Mutating a nanobody against a Methylobacterium SWIM-type domain-containing protein

The target was a SWIM-type domain-containing protein from Methylobacterium, possibly just one domain of it, and the binder was a nanobody (VHH). All structures and all verdicts on binding came from computation, and none from measurement. Residues are numbered sequentially along each chain, not by an antibody scheme.

Target sequence: MSEIVFTVRSESDGAQYRLEASRTDRGIRFTCSCAAGLKGAHCQHRLALLLKDTRACVEVIDADVAALHQMAKGSHLMQAVEMMVQAQATVDEAQADLRRAKRVLATMLGG

Starting design: EVQLVESGGGVVQPGGSLRLSCVASRITVDGLHMAWYRQTPGNQRDWLATIFASDSTSYADSVKGRFTVSRDNAKNTVYLQMNSLRPEDTALYYCRDWSTNYWGQGTLVTVSS

Predicted structure:
Amino acid sequence: MSEIVFTVRSESDGAQYRLEASRTDRGIRFTCSCAAGLKGAHCQHRLALLLKDTRACVEVIDADVAALHQMAKGSHLMQAVEMMVQAQATVDEAQADLRRAKRVLATMLGG
Amino acid sequence: EVQLVESGGGVVQPGGSLRLSCVASRITVDGLHMAWYRQTPGNQRDWLATIFASDSTSYADSVKGRFTVSRDNAKNTVYLQMNSLRPEDTALYYCRDWSTNYWGQGTLVTVSS
């Protein structure tokens, strides 16, 4: 039973939010006090820390970051993060394909 | 500051192989989602492969079965093994830390006879 706490600052308005992580029977609970986190929605603050991006953290304690990642290792939460990372890569690939197709079309129309 | 440095590019004949390296400094690759992209002149960067924090991997259809991404935590390095190279694989190859948008400067691969 250990709880890890982070404080992050929003780039847009300087507001500070509290993030708390703890182990549960189902894996990991990771909450954020921002508006989206309070509604139970996805928020970038938690995602950033699960991806080891600490740039928004008010104070970085390496042991806390390591403990977060150890806590999340193999969890369903981390699997969901990986699904999201893959989905974005697939979107990037599709967007590149679409741009190429538009260039080919433009060539045929012009000429 | 965080730096990613690609190396291992060069000139190779069709059907040949190259292994690209991406060495990270001031950030540990262990636990990162790292990806490889490539760029041809006049085009945007195309995604090729991802190695996730879990060490699972995913590949674009154009490179499945020919390219393999891997990680060596002791050397703080991510690799892209490229086999059965084709002229259309000629490009500038980049590694990327997916979440933080750190990119390397690229390494040039030229596949020509």

The starting design lay along a helical stretch of the target and reached across to a loop. From CDR1, Asp30 and Leu32 met target Lys52 in that loop, while His33 rested on target Glu82 and Val85. In CDR2, Phe52 covered target Glu82, Val85 and Gln86, with Ser54 and Ser58 adding hydrogen bonds. In CDR3, Trp98 lay against target Leu51, Val85 and Gln88, Ser99 met target Leu51, and Thr100 met target Asp53 and Arg55. The framework also took part: Trp47 sat on target Ala89 and Glu93, and Tyr37, Gln44 and Asn43 hydrogen-bonded to target Asp92, Arg99 and Arg103, respectively. Each step mutated one binder residue in the baseline, the best design up to that point.

The first step, Leu32→Ser in CDR1, left computed binding about the same. Leucine had rested against target Lys52, which the small, polar serine only grazed. That contact apparently contributed little, and the starting design remained the baseline.

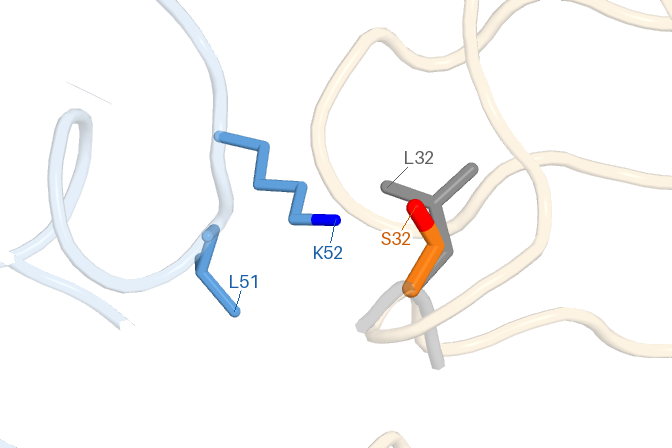
Leu32→Ser beside target Leu51 and Lys52, with the old side chain in gray, the new one in orange and target residues in blue. In every panel, a dashed line is a polar contact in that particular model; only those that persist from model to model count as bonds in the text.

With His33→Arg, also in CDR1, computed binding went down. Histidine had lain on target Glu82 and Val85, but the model could not place the arginine variant reliably. Although a positive charge might seem a natural partner for Glu82, a long, charged side chain may be a poor neighbor for the nonpolar Val85. Histidine stayed.

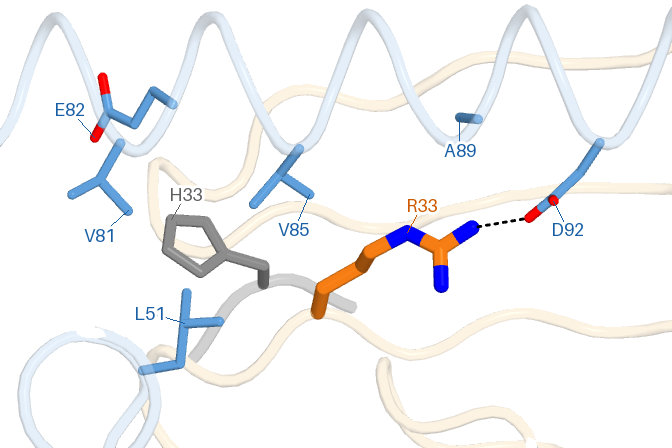
His33→Arg with target Leu51, Val81, Glu82, Val85, Ala89 and Asp92.

Leu32→Val made no real difference to predicted binding and was not kept. Like serine, the shorter valine hardly reached target Lys52, and elsewhere binder Ser56 gained a hydrogen bond to target Glu82. With a polar and a nonpolar replacement both tolerated, position 32 looked undemanding.

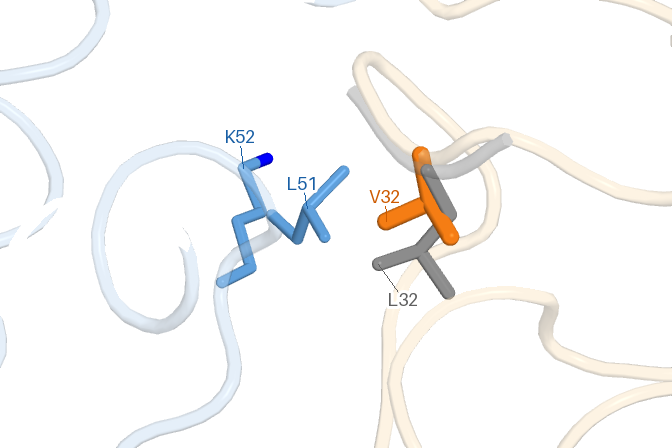
Leu32→Val next to target Leu51 and Lys52.

His33→Glu made the nanobody less likely to bind, by the model, and was dropped. Again there was no dependable placement to compare with histidine's. A carboxylate could be repelled by target Glu82 and would be costly to bury against Val85. Since both charge signs had lost ground, the site probably disfavored charge in general.

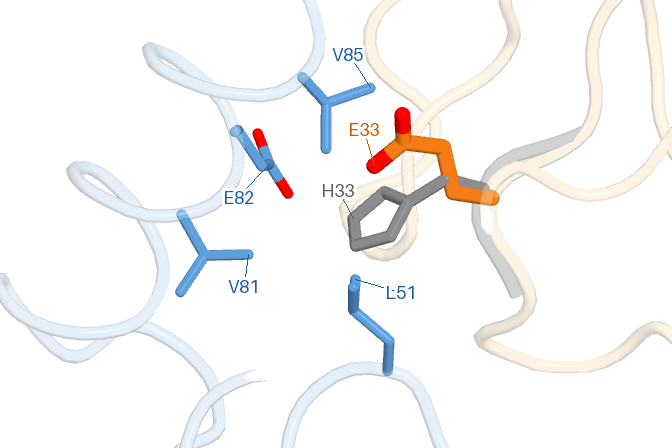
His33→Glu, laid onto the earlier design's pose, with target Leu51, Val81, Glu82 and Val85.

In CDR3, Tyr102→Phe left computed binding essentially level. Tyrosine had only brushed target Arg55, and without the hydroxyl the ring made no consistent contact with the target. The position seemed peripheral, and the baseline did not change.

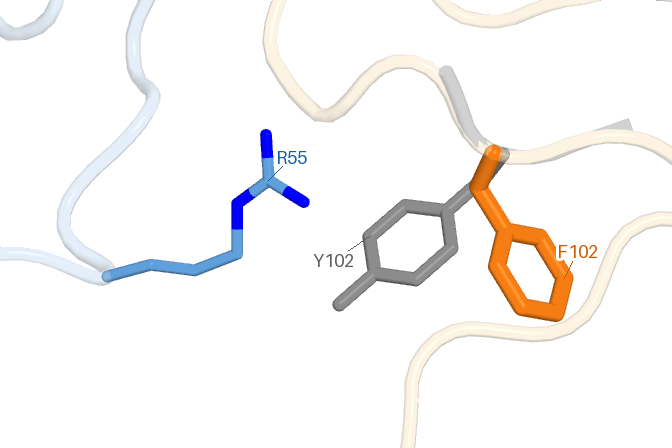
Tyr102→Phe and target Arg55.

Computed binding went up with Ser56→Gly in CDR2. Serine had been at the edge of contact with target Glu82, and glycine had no lasting contact at all, so the local contacts did not explain the gain. Glycine allows backbone angles that other residues resist and may have let the loop settle differently. Over in CDR1, Thr28 also gained a hydrogen bond to target Lys52. Gly56 was carried forward in the new baseline.

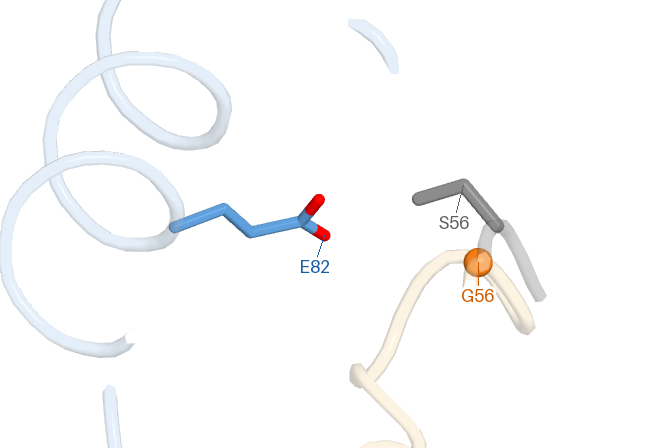
Ser56→Gly near target Glu82.

Ser99→Pro in CDR3 sent computed binding sharply down. Serine had sat against target Leu51, whereas the proline variant had no trustworthy bound arrangement. Proline restricts the backbone and removes its amide hydrogen, and its ring takes up room, any of which could have disturbed the loop right beside binder Trp98. The mutation was discarded.

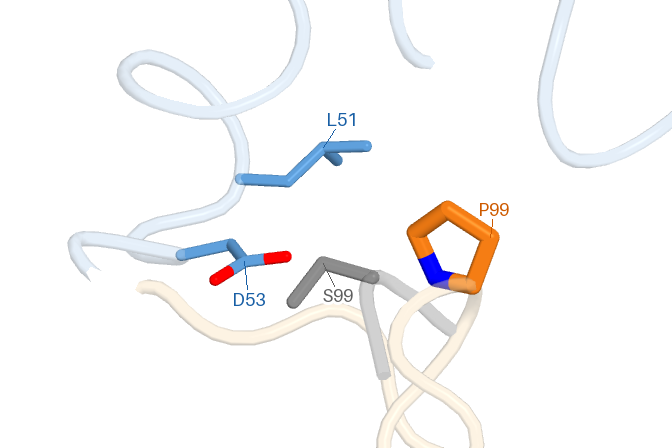
Ser99→Pro with target Leu51 and Asp53.

After His33→Phe, the design was far more likely to bind, by the model. In the baseline, histidine touched target Leu51, Glu82 and Val85. Phenylalanine kept those neighbors and reached target Met78 and Val81 as well. These residues form a largely hydrophobic patch, and a ring with no polar atoms can probably cover it without the cost of stripping water from histidine's nitrogens. That reading also fitted the results with arginine and glutamate.

Elsewhere, binder Thr100 came to rest against target Arg55, while the framework lost the hydrogen bond from Tyr37 to target Asp92 and a contact between Asp46 and target Ala96. The gain came despite those losses, and Phe33 joined Gly56 in the baseline.

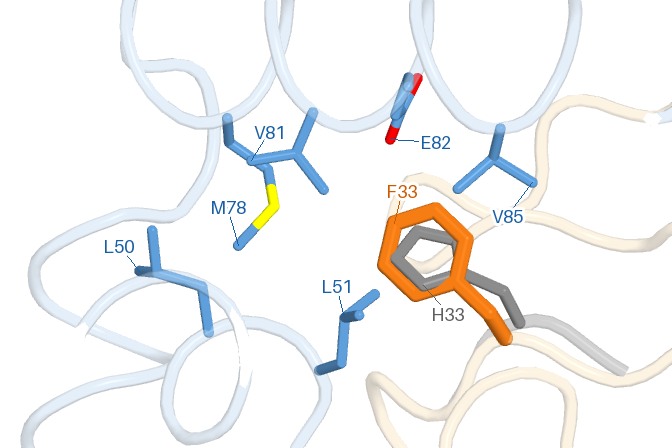
His33→Phe among target Leu50, Leu51, Met78, Val81, Glu82 and Val85.

Gly31→Asp in CDR1 brought a large drop in computed binding. Glycine had skimmed target Lys52 and His69, and aspartate came only loosely near target Lys52 and Lys73. Binder Asp30 gained a salt bridge with Lys52, but Thr28 lost its backbone hydrogen bond to that lysine, and Trp98 and Thr100 lost their packing against target Leu51 and Arg55, respectively. The added side chain seemed to have shifted the fit well beyond its own position, at a cost the salt bridge did not repay. Glycine was retained.

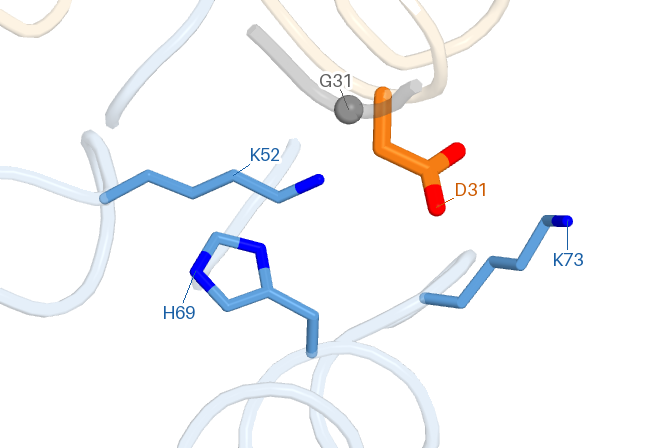
Gly31→Asp with target Lys52, His69 and Lys73.

Predicted binding fell with Thr28→Val, another CDR1 mutation. Threonine had hydrogen-bonded to target Lys52 through both its backbone and its side chain. Valine has nearly the same shape but a methyl in place of the hydroxyl, and it kept only the backbone bond. This close comparison suggested that the hydroxyl mattered, and threonine stayed.

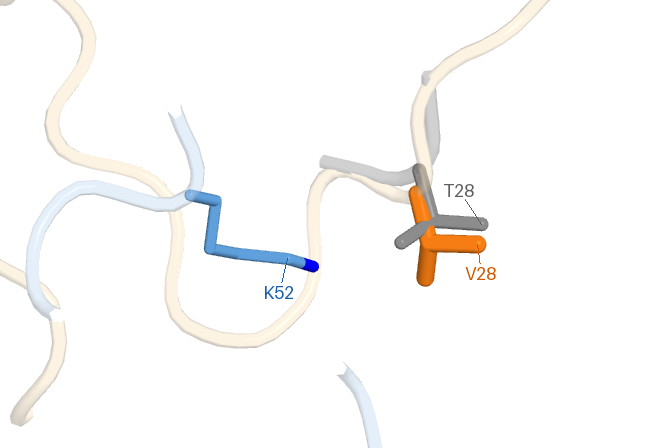
Thr28→Val beside target Lys52.

Ala53→Ile in CDR2 left the design much less likely to bind, by the model. Alanine had lightly touched target Met78 and Glu82, and the isoleucine variant could not be positioned with any certainty. More hydrophobic bulk near a methionine can help if there is space, but here the branched side chain may simply not have fitted. It was not adopted.

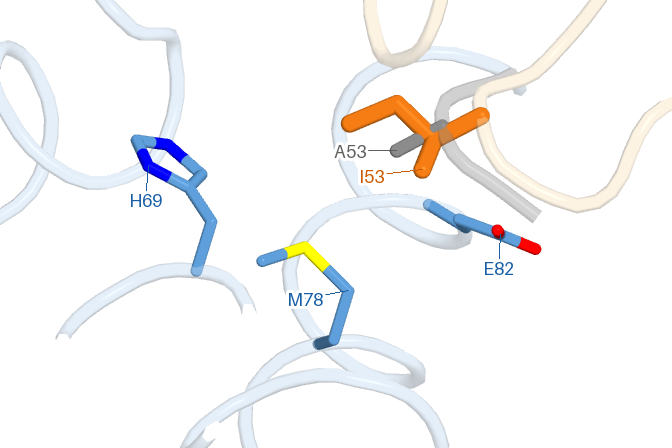
Ala53→Ile with target His69, Met78 and Glu82.

With Ser99→Glu, computed binding went down steeply. Serine had lain against target Leu51 and hydrogen-bonded to its backbone. Glutamate kept the packing but lost that bond, formed another with target Gln44, and pressed against target Asp53. Two negative charges so close together were a likely penalty, perhaps compounded by the longer side chain. The baseline kept its serine.

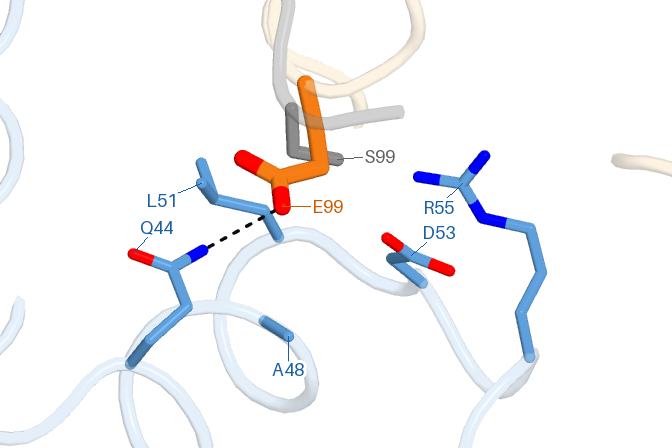
Ser99→Glu with target Gln44, Ala48, Leu51, Asp53 and Arg55.

Phe33→Tyr lowered computed binding by a wide margin and was set aside. The ring still met target Leu51, Val81, Glu82 and Val85 but no longer Met78. The only chemical difference was a hydroxyl, which made no hydrogen bond to the target and may have been both too polar and too long for the patch. An aromatic ring alone was not enough: of the residues tried here, the model preferred the wholly nonpolar one.

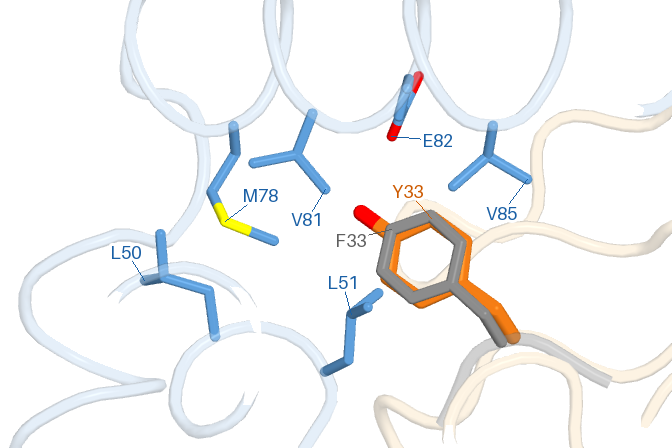
Phe33→Tyr among target Leu50, Leu51, Met78, Val81, Glu82 and Val85.

Ser99→Gly made the nanobody more likely to bind, by the model. Serine's hydrogen bond and packing with target Leu51 gave way to glancing contact with target Leu51, Asp53 and Arg55, and binder Thr100 no longer lay against Arg55. The contacts therefore did not account for the improvement. Taken with proline and glutamate, the result suggested that the loop benefited from minimal bulk or a freer backbone here. The baseline now carried Phe33, Gly56 and Gly99.

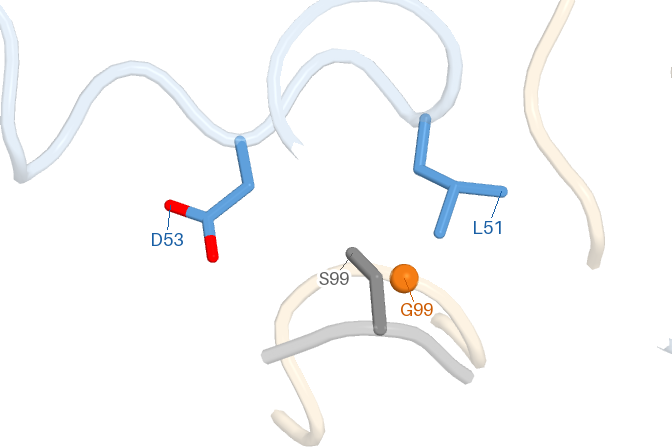
Ser99→Gly near target Leu51 and Asp53.

Next door in CDR3, Thr100→Trp took computed binding down. Threonine had rested on target Asp53 and made a backbone hydrogen bond to target Arg55. Tryptophan preserved both, added packing against Arg55 and hydrogen-bonded to the backbone of target Lys52. The richer contacts left the decline unexplained, though fitting a large ring against this charged loop may have carried a cost. Threonine remained.

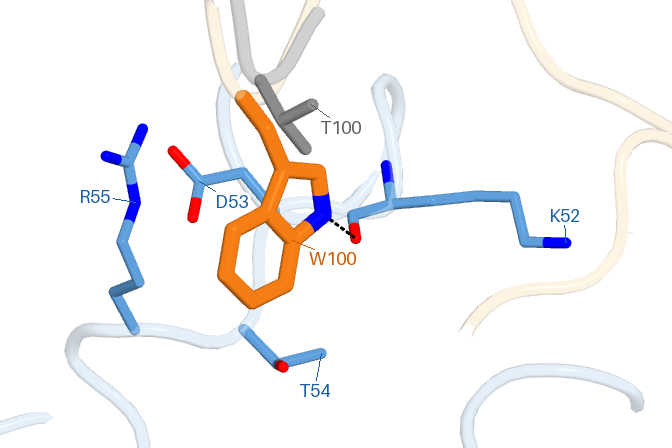
Thr100→Trp with target Lys52, Asp53, Thr54 and Arg55.

Computed binding dropped heavily with Gly99→Leu. Where glycine had barely met the target, leucine nestled against target Leu47, Ala48 and Leu51, but binder Thr100 lost its backbone hydrogen bond to target Arg55. The side chain may have found hydrophobic partners only by displacing the loop. Every residue tried here that was larger than serine had done badly, whatever its chemistry, and glycine was kept.

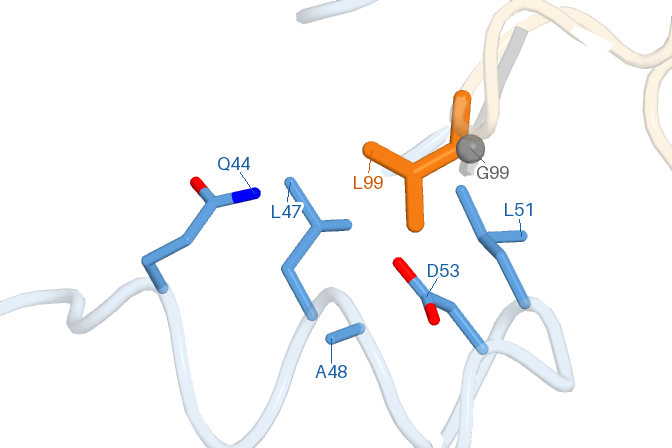
Gly99→Leu with target Gln44, Leu47, Ala48, Leu51 and Asp53.

Phe52→Trp in CDR2 made binding less likely, by the model. Phenylalanine had covered target Glu82, Val85 and Gln86, while tryptophan held on to the polar residues and lost Val85. The larger ring apparently gave up the most hydrophobic part of the contact, and phenylalanine stayed.

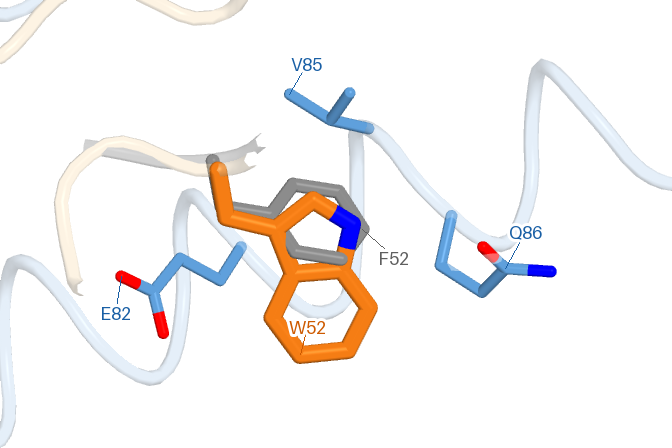
Phe52→Trp against target Glu82, Val85 and Gln86.

Ser58→Leu, also in CDR2, left computed binding roughly where it was. Serine's hydrogen bond to target Gln86 was replaced by leucine lying against the same residue. Either the two interactions were worth about the same or neither mattered much, and the baseline stood.

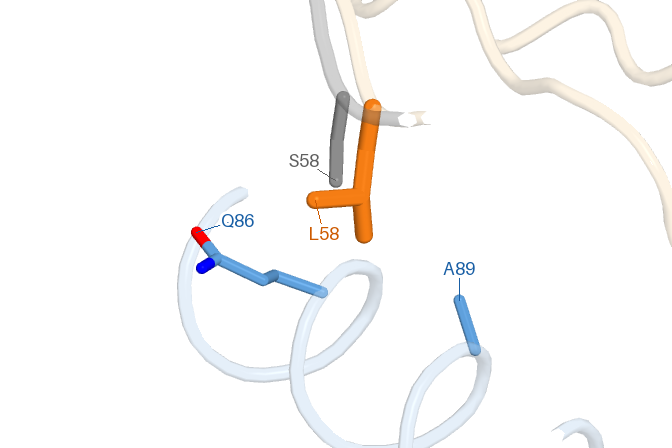
Ser58→Leu with target Gln86 and Ala89.

The best design overall combined His33→Phe, Ser56→Gly and Ser99→Gly. By the model, it was far more likely to bind than the starting design, and its interface was predicted with confidence.

Final design: EVQLVESGGGVVQPGGSLRLSCVASRITVDGLFMAWYRQTPGNQRDWLATIFASDGTSYADSVKGRFTVSRDNAKNTVYLQMNSLRPEDTALYYCRDWGTNYWGQGTLVTVSS

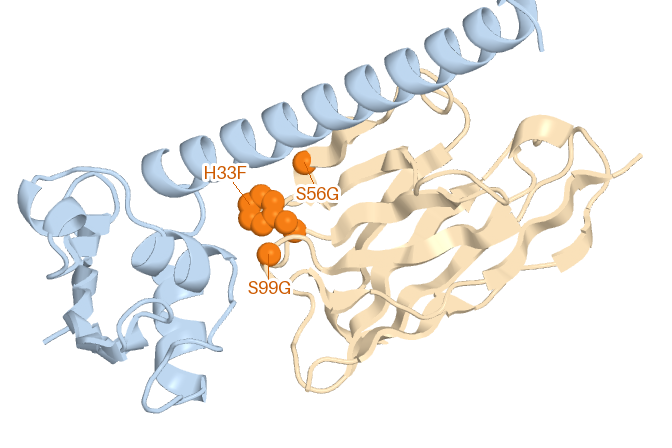
The whole final complex, with the target in pale blue, the binder in pale orange and the side chains that differ from the start as orange spheres.

For this target, the predictions favored close, nonpolar cover of the helical patch formed by Leu51, Met78, Val81 and Val85. Binder Phe33 gave the largest gain, and Phe52 and Trp98 met target Val85 alongside it, with Trp98 also reaching target Leu51, Met84 and Gln88. Around this core, the model favored the hydroxyl of binder Thr28 for target Lys52, and threonine over tryptophan at binder position 100 for the Asp53 and Arg55 loop. In the final framework, Trp47 lay on target Ala89 and Glu93, while Gln44, Asp46 and Asn43 paired with target Arg99, Arg100 and Arg103, respectively. These framework positions and Trp98 were never mutated, so their worth was untested.

The predictions also favored small residues in the binder's loops: glycine at 31, 56 and 99, and alanine at 53. Positions 32, 58 and 102 tolerated the replacements tried. The changes to avoid, by the model, were a charged or polar side chain at 33, an acid at 31, proline or a larger side chain at 99, especially an acid near target Asp53, and added bulk at 52, 53 or 100, even where it made new contacts.